# A minibinder for Mor transcription activator domain protein

The target is Mor transcription activator domain protein, from Clostridia.

Target sequence: MDNIKIQDLQGEQRQIAETIGLEAYLKLVKIYGGTNIYIAKIDKLLSIKRDEEIVKRFNGYNFKSLANQYRLSERAVREIINRENSRILNQQLSFFDDS

Starting binder: DDDDDDDDADDALLLLLLRNGLFLRIVPGVAAILKRMPPSGDPEAQVAAAVRAAVASTPEISPAHRPAVVRIILRIMRRHEERFRRYFERVRAQ

Predicted complex (target, then binder):
Amino acid sequence: MDNIKIQDLQGEQRQIAETIGLEAYLKLVKIYGGTNIYIAKIDKLLSIKRDEEIVKRFNGYNFKSLANQYRLSERAVREIINRENSRILNQQLSFFDDS
Amino acid sequence: DDDDDDDDADDALLLLLLRNGLFLRIVPGVAAILKRMPPSGDPEAQVAAAVRAAVASTPEISPAHRPAVVRIILRIMRRHEERFRRYFERVRAQ
Repeated sequence: MDNIKIQDLQGEQRQIAETIGLEAYLKLVKIYGGTNIYIAKIDKLLSIKRDEEIVKRFNGYNFKSLANQYRLSERAVREIINRENSRILNQQLSFFDDS
Repeated sequence: DDDDDDDDADDALLLLLLRNGLFLRIVPGVAAILKRMPPSGDPEAQVAAAVRAAVASTPEISPAHRPAVVRIILRIMRRHEERFRRYFERVRAQ
């Protein structure tokens, strides 16, 4: 379909294609071309796994224990739980929409 | 002085309601109760009464937790008032 090759690309576009492969790069162009997207730092992605563990281990009462174990404030743990609540609630609310 | 401790209990209880599928059971139960109720000049009070009844008939929710569960569900319904109004109207029409 596309005859575009890596040598047709310049600057950051070429660097991205060389890093992830031309096929993957062209998928990004198809979906996100002409838009701005933010590429998360690795530390943010690792916090996703940490937050998943915190949610799984949360028992309703262990905010302080989880905060200590993961070196977070109690408010940070609360915000992780609140974010998960919002995510699940938004999924379940869609069941009550007309579709 | 910080009221976060009450919010922590509500957050925990909400997570349990959502994970165990209780929210998805209670809300259709509220709709069914509302369908059988006579029309009221105070629909907000009618919804509150239906929520209390639906929660009271949910055996997984202990009597000690019922007031908090009712409060949580009503808060959600107020935040999403138009969504639930349309849902309740749709169920009543069936």

Everything below about structure or binding is computed, not measured: the outcomes are predictions, read from how a model scores the interface.

## Helix 5, helix 1 and helix 2

The first substitution is Glu81 to Arg, on the binder's helix 5. Glu81 has no steady contact with the target, so the change swaps a negative charge for a positive one away from the interface. Is this variant a gain, a loss or neutral with respect to binding?

Neutral, by prediction. It ranks about level with the starting design, which remains the running best. Arg81 finds no steady target contact either, which probably explains why the reversed charge matters so little.

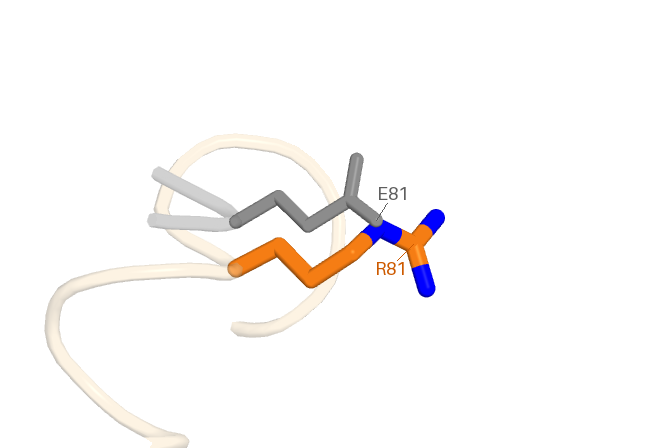
Close-up of binder Glu81 to Arg, with the old side chain gray, the new one orange and the target's residues blue; no target residue is close enough to be drawn. Only one of the repeated predictions is pictured each time, with dashes for its possible hydrogen bonds; a bond that most other predictions lack is treated as absent in the text.

Next comes Asp11 to Asn, on the binder's helix 1. Asp11 hydrogen-bonds to the target's Asn85 through its backbone, not its side chain. Would the substitution strengthen how the binder grips the target?

No, predicted binding stays roughly where it was, and the running best is unchanged. The backbone hydrogen bond to Asn85 survives, and the Asn11 side chain adds one to the target's Asn82. The extra bond brings no visible benefit, perhaps because a polar side chain here already has water to bond with.

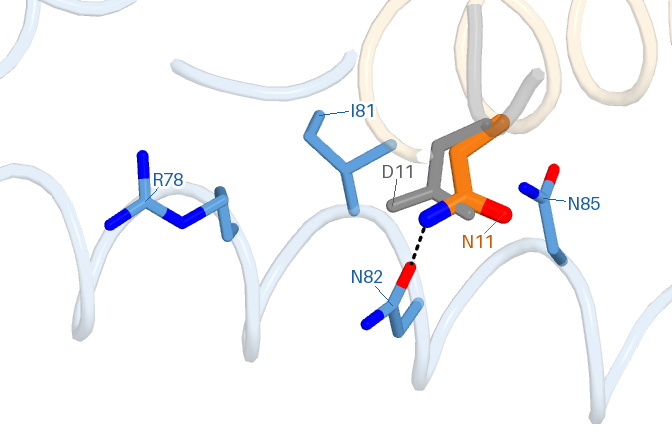
Close-up of binder Asp11 to Asn, with target residues Arg78, Ile81, Asn82 and Asn85 drawn.

On the binder's helix 2, Phe23 packs against Leu89, Leu93 and Phe96 of the target, a greasy cluster. The substitution is Phe23 to Glu. What is its consequence for binding?

Decline, and a large one: the variant is predicted to be far worse than the running best, which stays as it was. Glu23 keeps only slight contact with the target's Gln92 and Phe96. Binder Leu16 picks up a contact with target Asn59, but that doesn't make up the difference. The likely reason is that a charged side chain is a poor replacement for an aromatic ring among nonpolar residues.

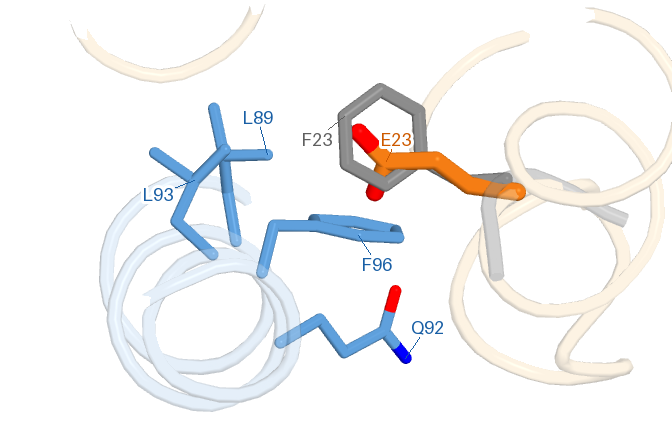
Close-up of binder Phe23 to Glu, with target residues Leu89, Gln92, Leu93 and Phe96 drawn.

## The length of helix 1

Arg19, on the binder's helix 1, packs on the target's Val55 and its side chain hydrogen-bonds to that residue's backbone. The substitution is Arg19 to Ser, much shorter and uncharged. How does binding shift, if at all?

It doesn't shift appreciably in the prediction, and the running best stands. Ser19 loses both contacts with Val55 and only grazes the target's Ile88. The hydrogen bond from Arg19 therefore seems to contribute little, perhaps because water can satisfy the same groups.

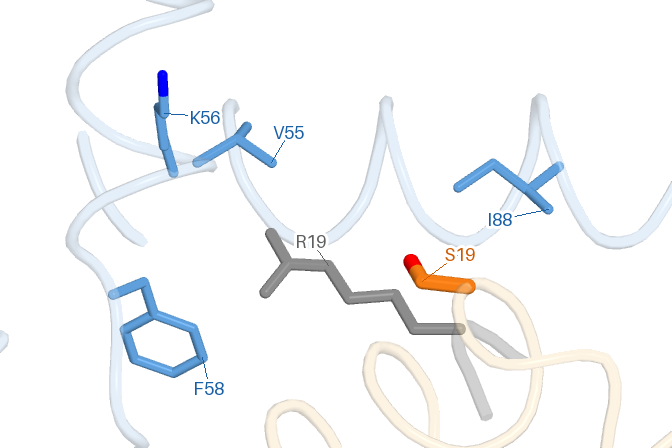
Close-up of binder Arg19 to Ser, with target residues Val55, Lys56, Phe58 and Ile88 drawn.

Leu15, also on helix 1, packs on Phe58, Ile81 and Asn85 of the target, and its backbone hydrogen-bonds to Asn85. The substitution is Leu15 to Phe. True or false: it makes the binder a weaker binder of the target?

False; it is predicted to become a stronger one. The variant ranks plainly better and becomes the running best, so Phe15 is carried forward. Phe15 keeps all the earlier contacts, including the backbone hydrogen bond, and adds packing on the target's Val55. A larger, aromatic side chain probably covers more of this nonpolar surface.

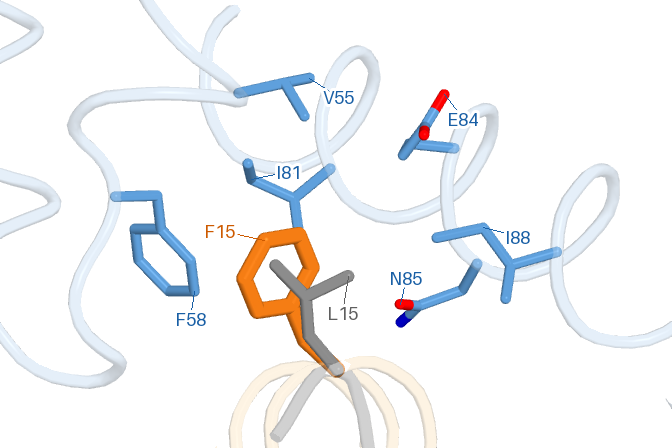
Close-up of binder Leu15 to Phe, with target residues Val55, Phe58, Ile81, Glu84, Asn85 and Ile88 drawn.

One turn further along helix 1, Leu18 packs on the target's Asn85, Ile88 and Leu89, while its backbone hydrogen-bonds to Gln92. The substitution is Leu18 to Arg. Is the variant a gain, a loss or neutral?

A loss, by prediction: it ranks plainly worse, and the running best keeps Leu18. Arg18 still packs on the same three target residues and gains a side-chain hydrogen bond to Asn85. However, the backbone bond to Gln92 goes, as does binder Ala12's packing on target Phe58. A likely cause is the cost of placing a positive charge against Ile88 and Leu89.

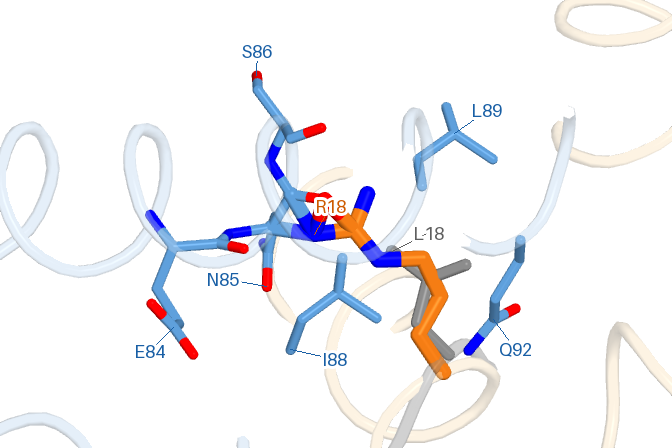
Close-up of binder Leu18 to Arg, with target residues Glu84, Asn85, Ser86, Ile88, Leu89 and Gln92 drawn.

## Helix 2 and helix 4

Leu24, on the binder's helix 2, packs on Gln92, Phe95 and Phe96 of the target. Would the substitution Leu24 to Ile strengthen the binder's grip?

No, the predicted binding holds about level, and the running best is unchanged. Ile24 packs on the same three target residues, although neighboring binder Phe23 loses its contact with Phe96. Leucine and isoleucine are equal in size and both nonpolar, so a similar result is unsurprising.

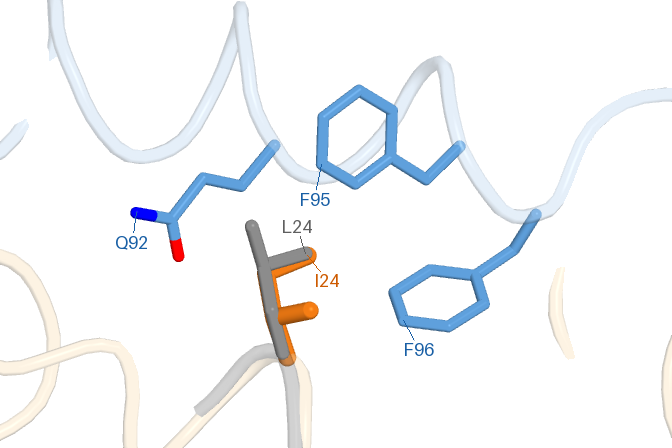
Close-up of binder Leu24 to Ile, with target residues Gln92, Phe95 and Phe96 drawn.

Arg79, on the binder's helix 4, has no steady target contact. The substitution is Arg79 to Gln, which removes a positive charge. What is the binding consequence?

None, as far as the prediction shows, and the running best carries on as before. Gln79 has no steady target contact either, so the change most likely falls outside the region that matters for binding.

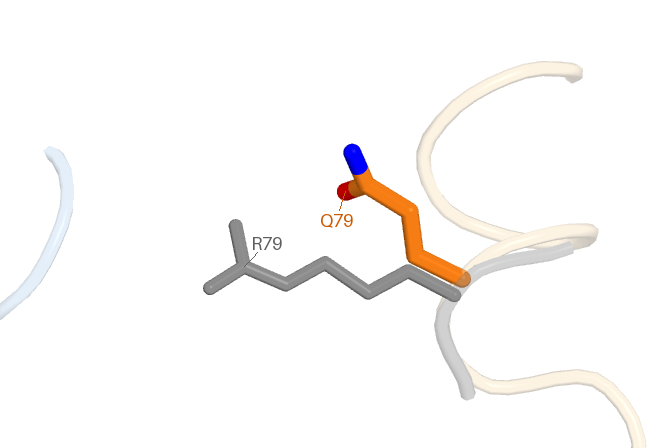
Close-up of binder Arg79 to Gln, with no target residue close enough to be drawn.

## The start of helix 1

Asp11 to Asn returns, now in a binder that carries Phe15. Asp11 still offers its backbone hydrogen bond to the target's Asn85. How does binding shift, if at all, in this new setting?

It doesn't shift by any clear amount in the prediction, so Asp11 stays in the running best. Asn11 again keeps the backbone bond and adds a side-chain bond to the target's Asn82. The larger neighbor at position 15 doesn't change the verdict, which suggests that this site accepts either polar side chain.

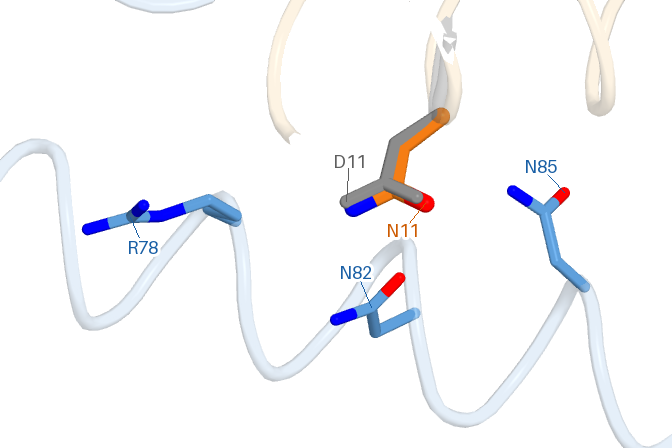
Close-up of binder Asp11 to Asn in the Phe15 background, with target residues Arg78, Asn82 and Asn85 drawn.

Asp8, near the start of helix 1, packs on the target's Arg78 and forms a salt bridge with it. The substitution is Asp8 to Ala, which gives up that charge pairing. True or false: it makes the binder weaker?

False; the model expects a stronger binder. The variant ranks plainly better and becomes the running best, now with Ala8 and Phe15. Ala8 packs on the target's Phe63 as well as Arg78, though Phe15 loses its packing on Asn85. An uncharged side chain may simply sit better beside Phe63 than an acid does.

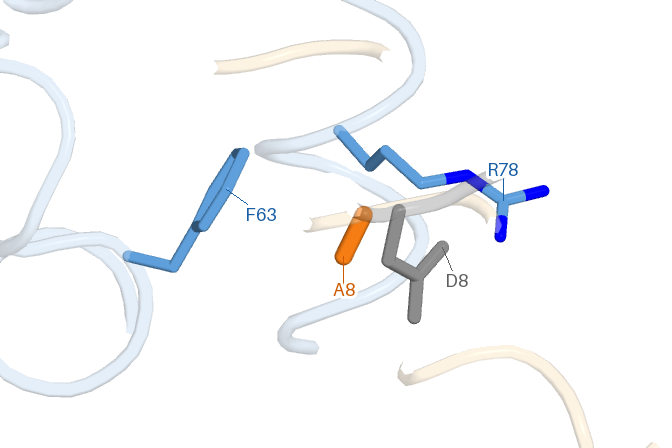
Close-up of binder Asp8 to Ala, with target residues Phe63 and Arg78 drawn.

Ala12, one turn along, packs on Phe58, Gly60 and Phe63 of the target. The substitution is Ala12 to Gly, which removes the side chain's only carbon. Gain, loss or neutral?

A gain, by prediction, and a plain one. The variant becomes the running best, so Gly12 joins Ala8 and Phe15. Gly12 itself makes only faint contact with the same three target residues, while binder Leu16 gains packing on the target's Tyr61. Less bulk at position 12 may let the surroundings fit more closely, but the contacts explain this result only in part.

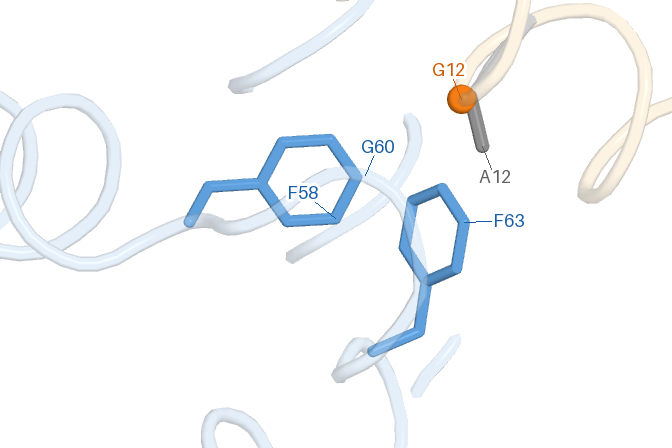
Close-up of binder Ala12 to Gly, with target residues Phe58, Gly60 and Phe63 drawn.

## Helix 5 and the middle of helix 1

Phe84, on the binder's helix 5, packs on the target's Leu93 and Phe96. Would the substitution Phe84 to Val, smaller and no longer aromatic, strengthen the grip?

No, predicted binding stays near its previous level, and the running best retains Phe84. Val84 has no steady target contact, so the packing is lost without a clear penalty. Other binder residues, Phe23 among them, also cover Leu93 and Phe96, which may be why the loss is tolerated.

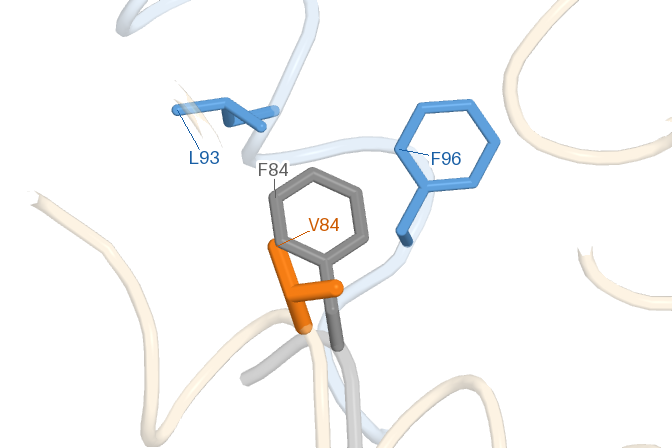
Close-up of binder Phe84 to Val, with target residues Leu93 and Phe96 drawn.

Back on helix 1, Arg19 now contacts the target only through its side-chain hydrogen bond to the backbone of Val55. The substitution is Arg19 to Tyr, trading a charge for an aromatic ring. What happens to binding?

Nothing, or nothing the prediction can separate from the running best, which stays put. Tyr19 makes no steady target contact. As with Ser19, losing the bond to Val55 carries no evident cost, so this position seems to contribute little.

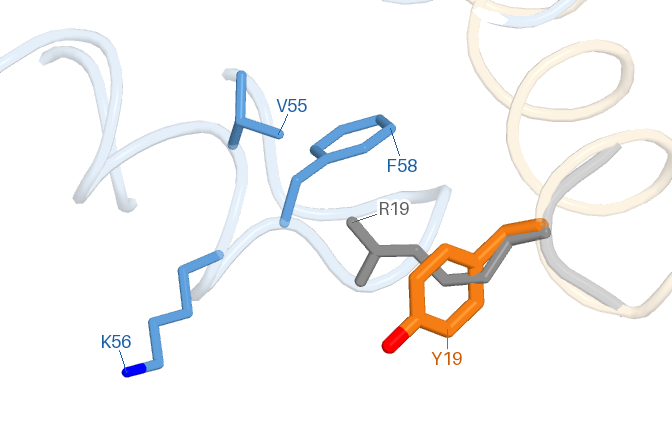
Close-up of binder Arg19 to Tyr, with target residues Val55, Lys56 and Phe58 drawn.

Arg86, on helix 5, has no steady contact with the target. The substitution is Arg86 to Leu, from charged to nonpolar. How does binding shift, if at all?

It is predicted to stay about where it was, with the running best unchanged. Leu86 also lacks a steady target contact, but the salt bridge between binder Arg90 and target Asp98 disappears. That loss has no clear effect, perhaps because a salt bridge exposed to water is worth little.

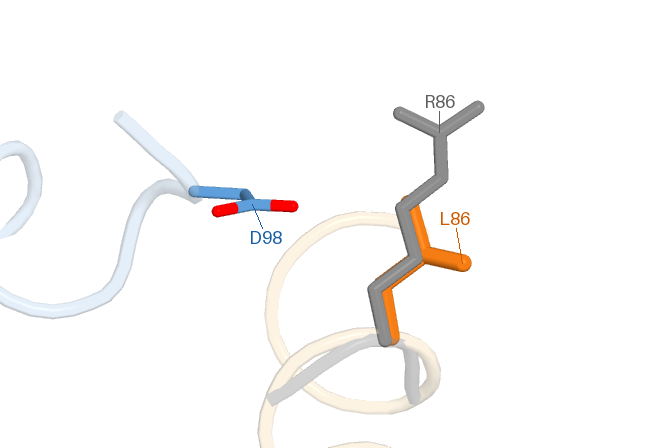
Close-up of binder Arg86 to Leu, with target residue Asp98 drawn.

## Helix 2 and helix 1 once more

Leu24 on helix 2, which packs on the target's Gln92, Phe95 and Phe96, now meets a sharper change: Leu24 to Glu. True or false: this makes the binder weaker?

False; its predicted binding barely moves, and Leu24 stays in the running best. Glu24 keeps its packing on Gln92 but loses both phenylalanines. Gln92 is polar and can sit comfortably beside an acid, which may help this site accept a charge that position 23 doesn't.

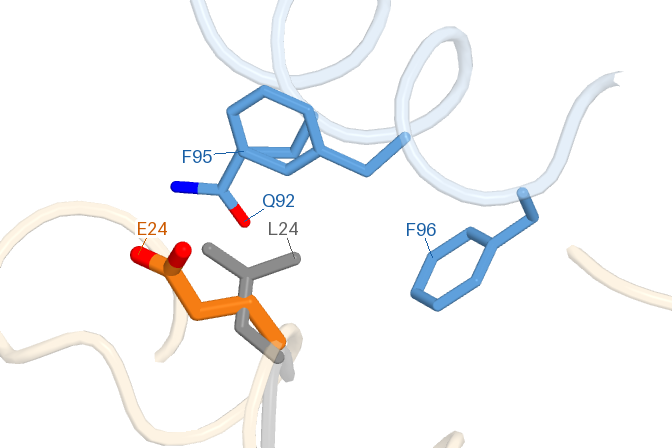
Close-up of binder Leu24 to Glu, with target residues Gln92, Phe95 and Phe96 drawn.

Arg19, still bonded to the backbone of target Val55, is next changed to Gln, which is polar but uncharged. Is the variant a gain, a loss or neutral?

Neutral, by prediction, and the running best keeps Arg19. Gln19 gives up the bond to Val55 and touches the target's Glu84 and Ile88 only lightly. Serine, tyrosine and glutamine all come out level with arginine here, so the side chain's character appears to matter little.

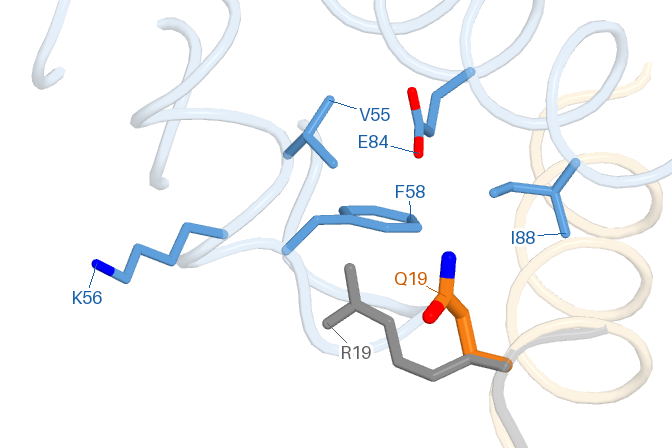
Close-up of binder Arg19 to Gln, with target residues Val55, Lys56, Phe58, Glu84 and Ile88 drawn.

Ala8, which packs on the target's Phe63 and Arg78, is changed to Thr, slightly larger and able to hydrogen-bond. Would this strengthen the grip?

No, the computed binding is about the same, and the running best keeps Ala8. Thr8 packs on Arg78 but not on Phe63, and binder Arg19 loses its bond to Val55. Since threonine is also uncharged, the absence of a charge at position 8 may matter more than the exact contact with Phe63.

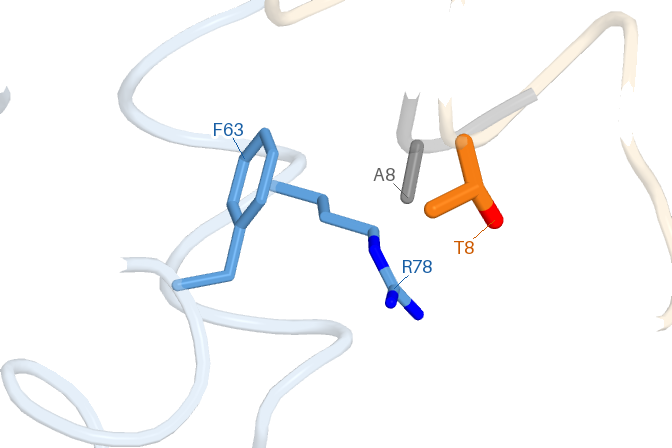
Close-up of binder Ala8 to Thr, with target residues Phe63 and Arg78 drawn.

## The whole interface

The overall best design carries Ala8, Gly12 and Phe15. It is predicted to be far better than the starting binder, and the model is confident in its interface.

Final binder: DDDDDDDAADDGLLFLLLRNGLFLRIVPGVAAILKRMPPSGDPEAQVAAAVRAAVASTPEISPAHRPAVVRIILRIMRRHEERFRRYFERVRAQ

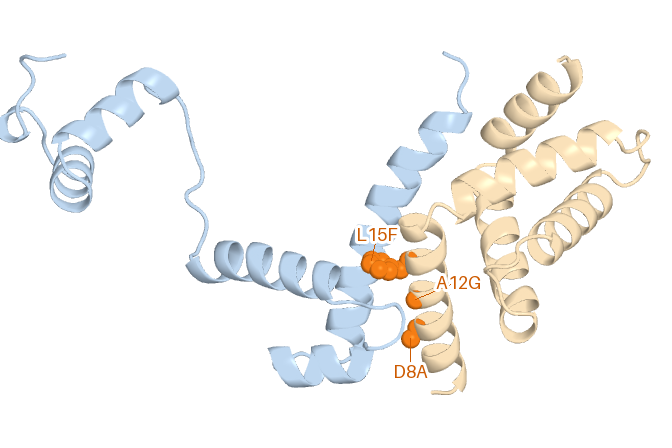
The whole final complex, with the target pale blue, the binder pale orange, and the side chains that differ from the start shown as orange spheres.

## What this target wants from a binder

The predictions favor a nonpolar helix 1 laid against the target's Val55, Phe58, Ile81, Ile88 and Leu89. Position 15 favors a large aromatic side chain, with phenylalanine ahead of leucine. Position 18 favors leucine over arginine, even though arginine gains a hydrogen bond. On helix 2, position 23 favors phenylalanine against Leu89, Leu93 and Phe96, and glutamate there is the most damaging change seen.

Near the start of helix 1, small and uncharged works well. Alanine outranks aspartate at position 8, and threonine matches alanine. In the final design, binder Asp7 and Asp11 form salt bridges with the target's Arg78, so that residue still has acidic partners. Asparagine was level with aspartate at position 11, but only before Ala8 was in place. At position 12, glycine outranks alanine, for reasons the contacts only partly show.

Other positions are forgiving. Position 19 accepts serine, tyrosine or glutamine, position 24 accepts isoleucine or glutamate, and position 84 accepts valine. Positions 79, 81 and 86 lie off the interface, and the single change tried at each makes no clear difference. Several residues that touch the target, including Leu14, Val27, Tyr87 and Arg90, were never changed, so their importance remains open.

What to avoid, on these predictions, is a charge pressed into the nonpolar surface at positions 18 or 23. Nor should a design count on an added hydrogen bond or salt bridge to improve binding: at positions 8, 11 and 18, having one more of them did not give a better design.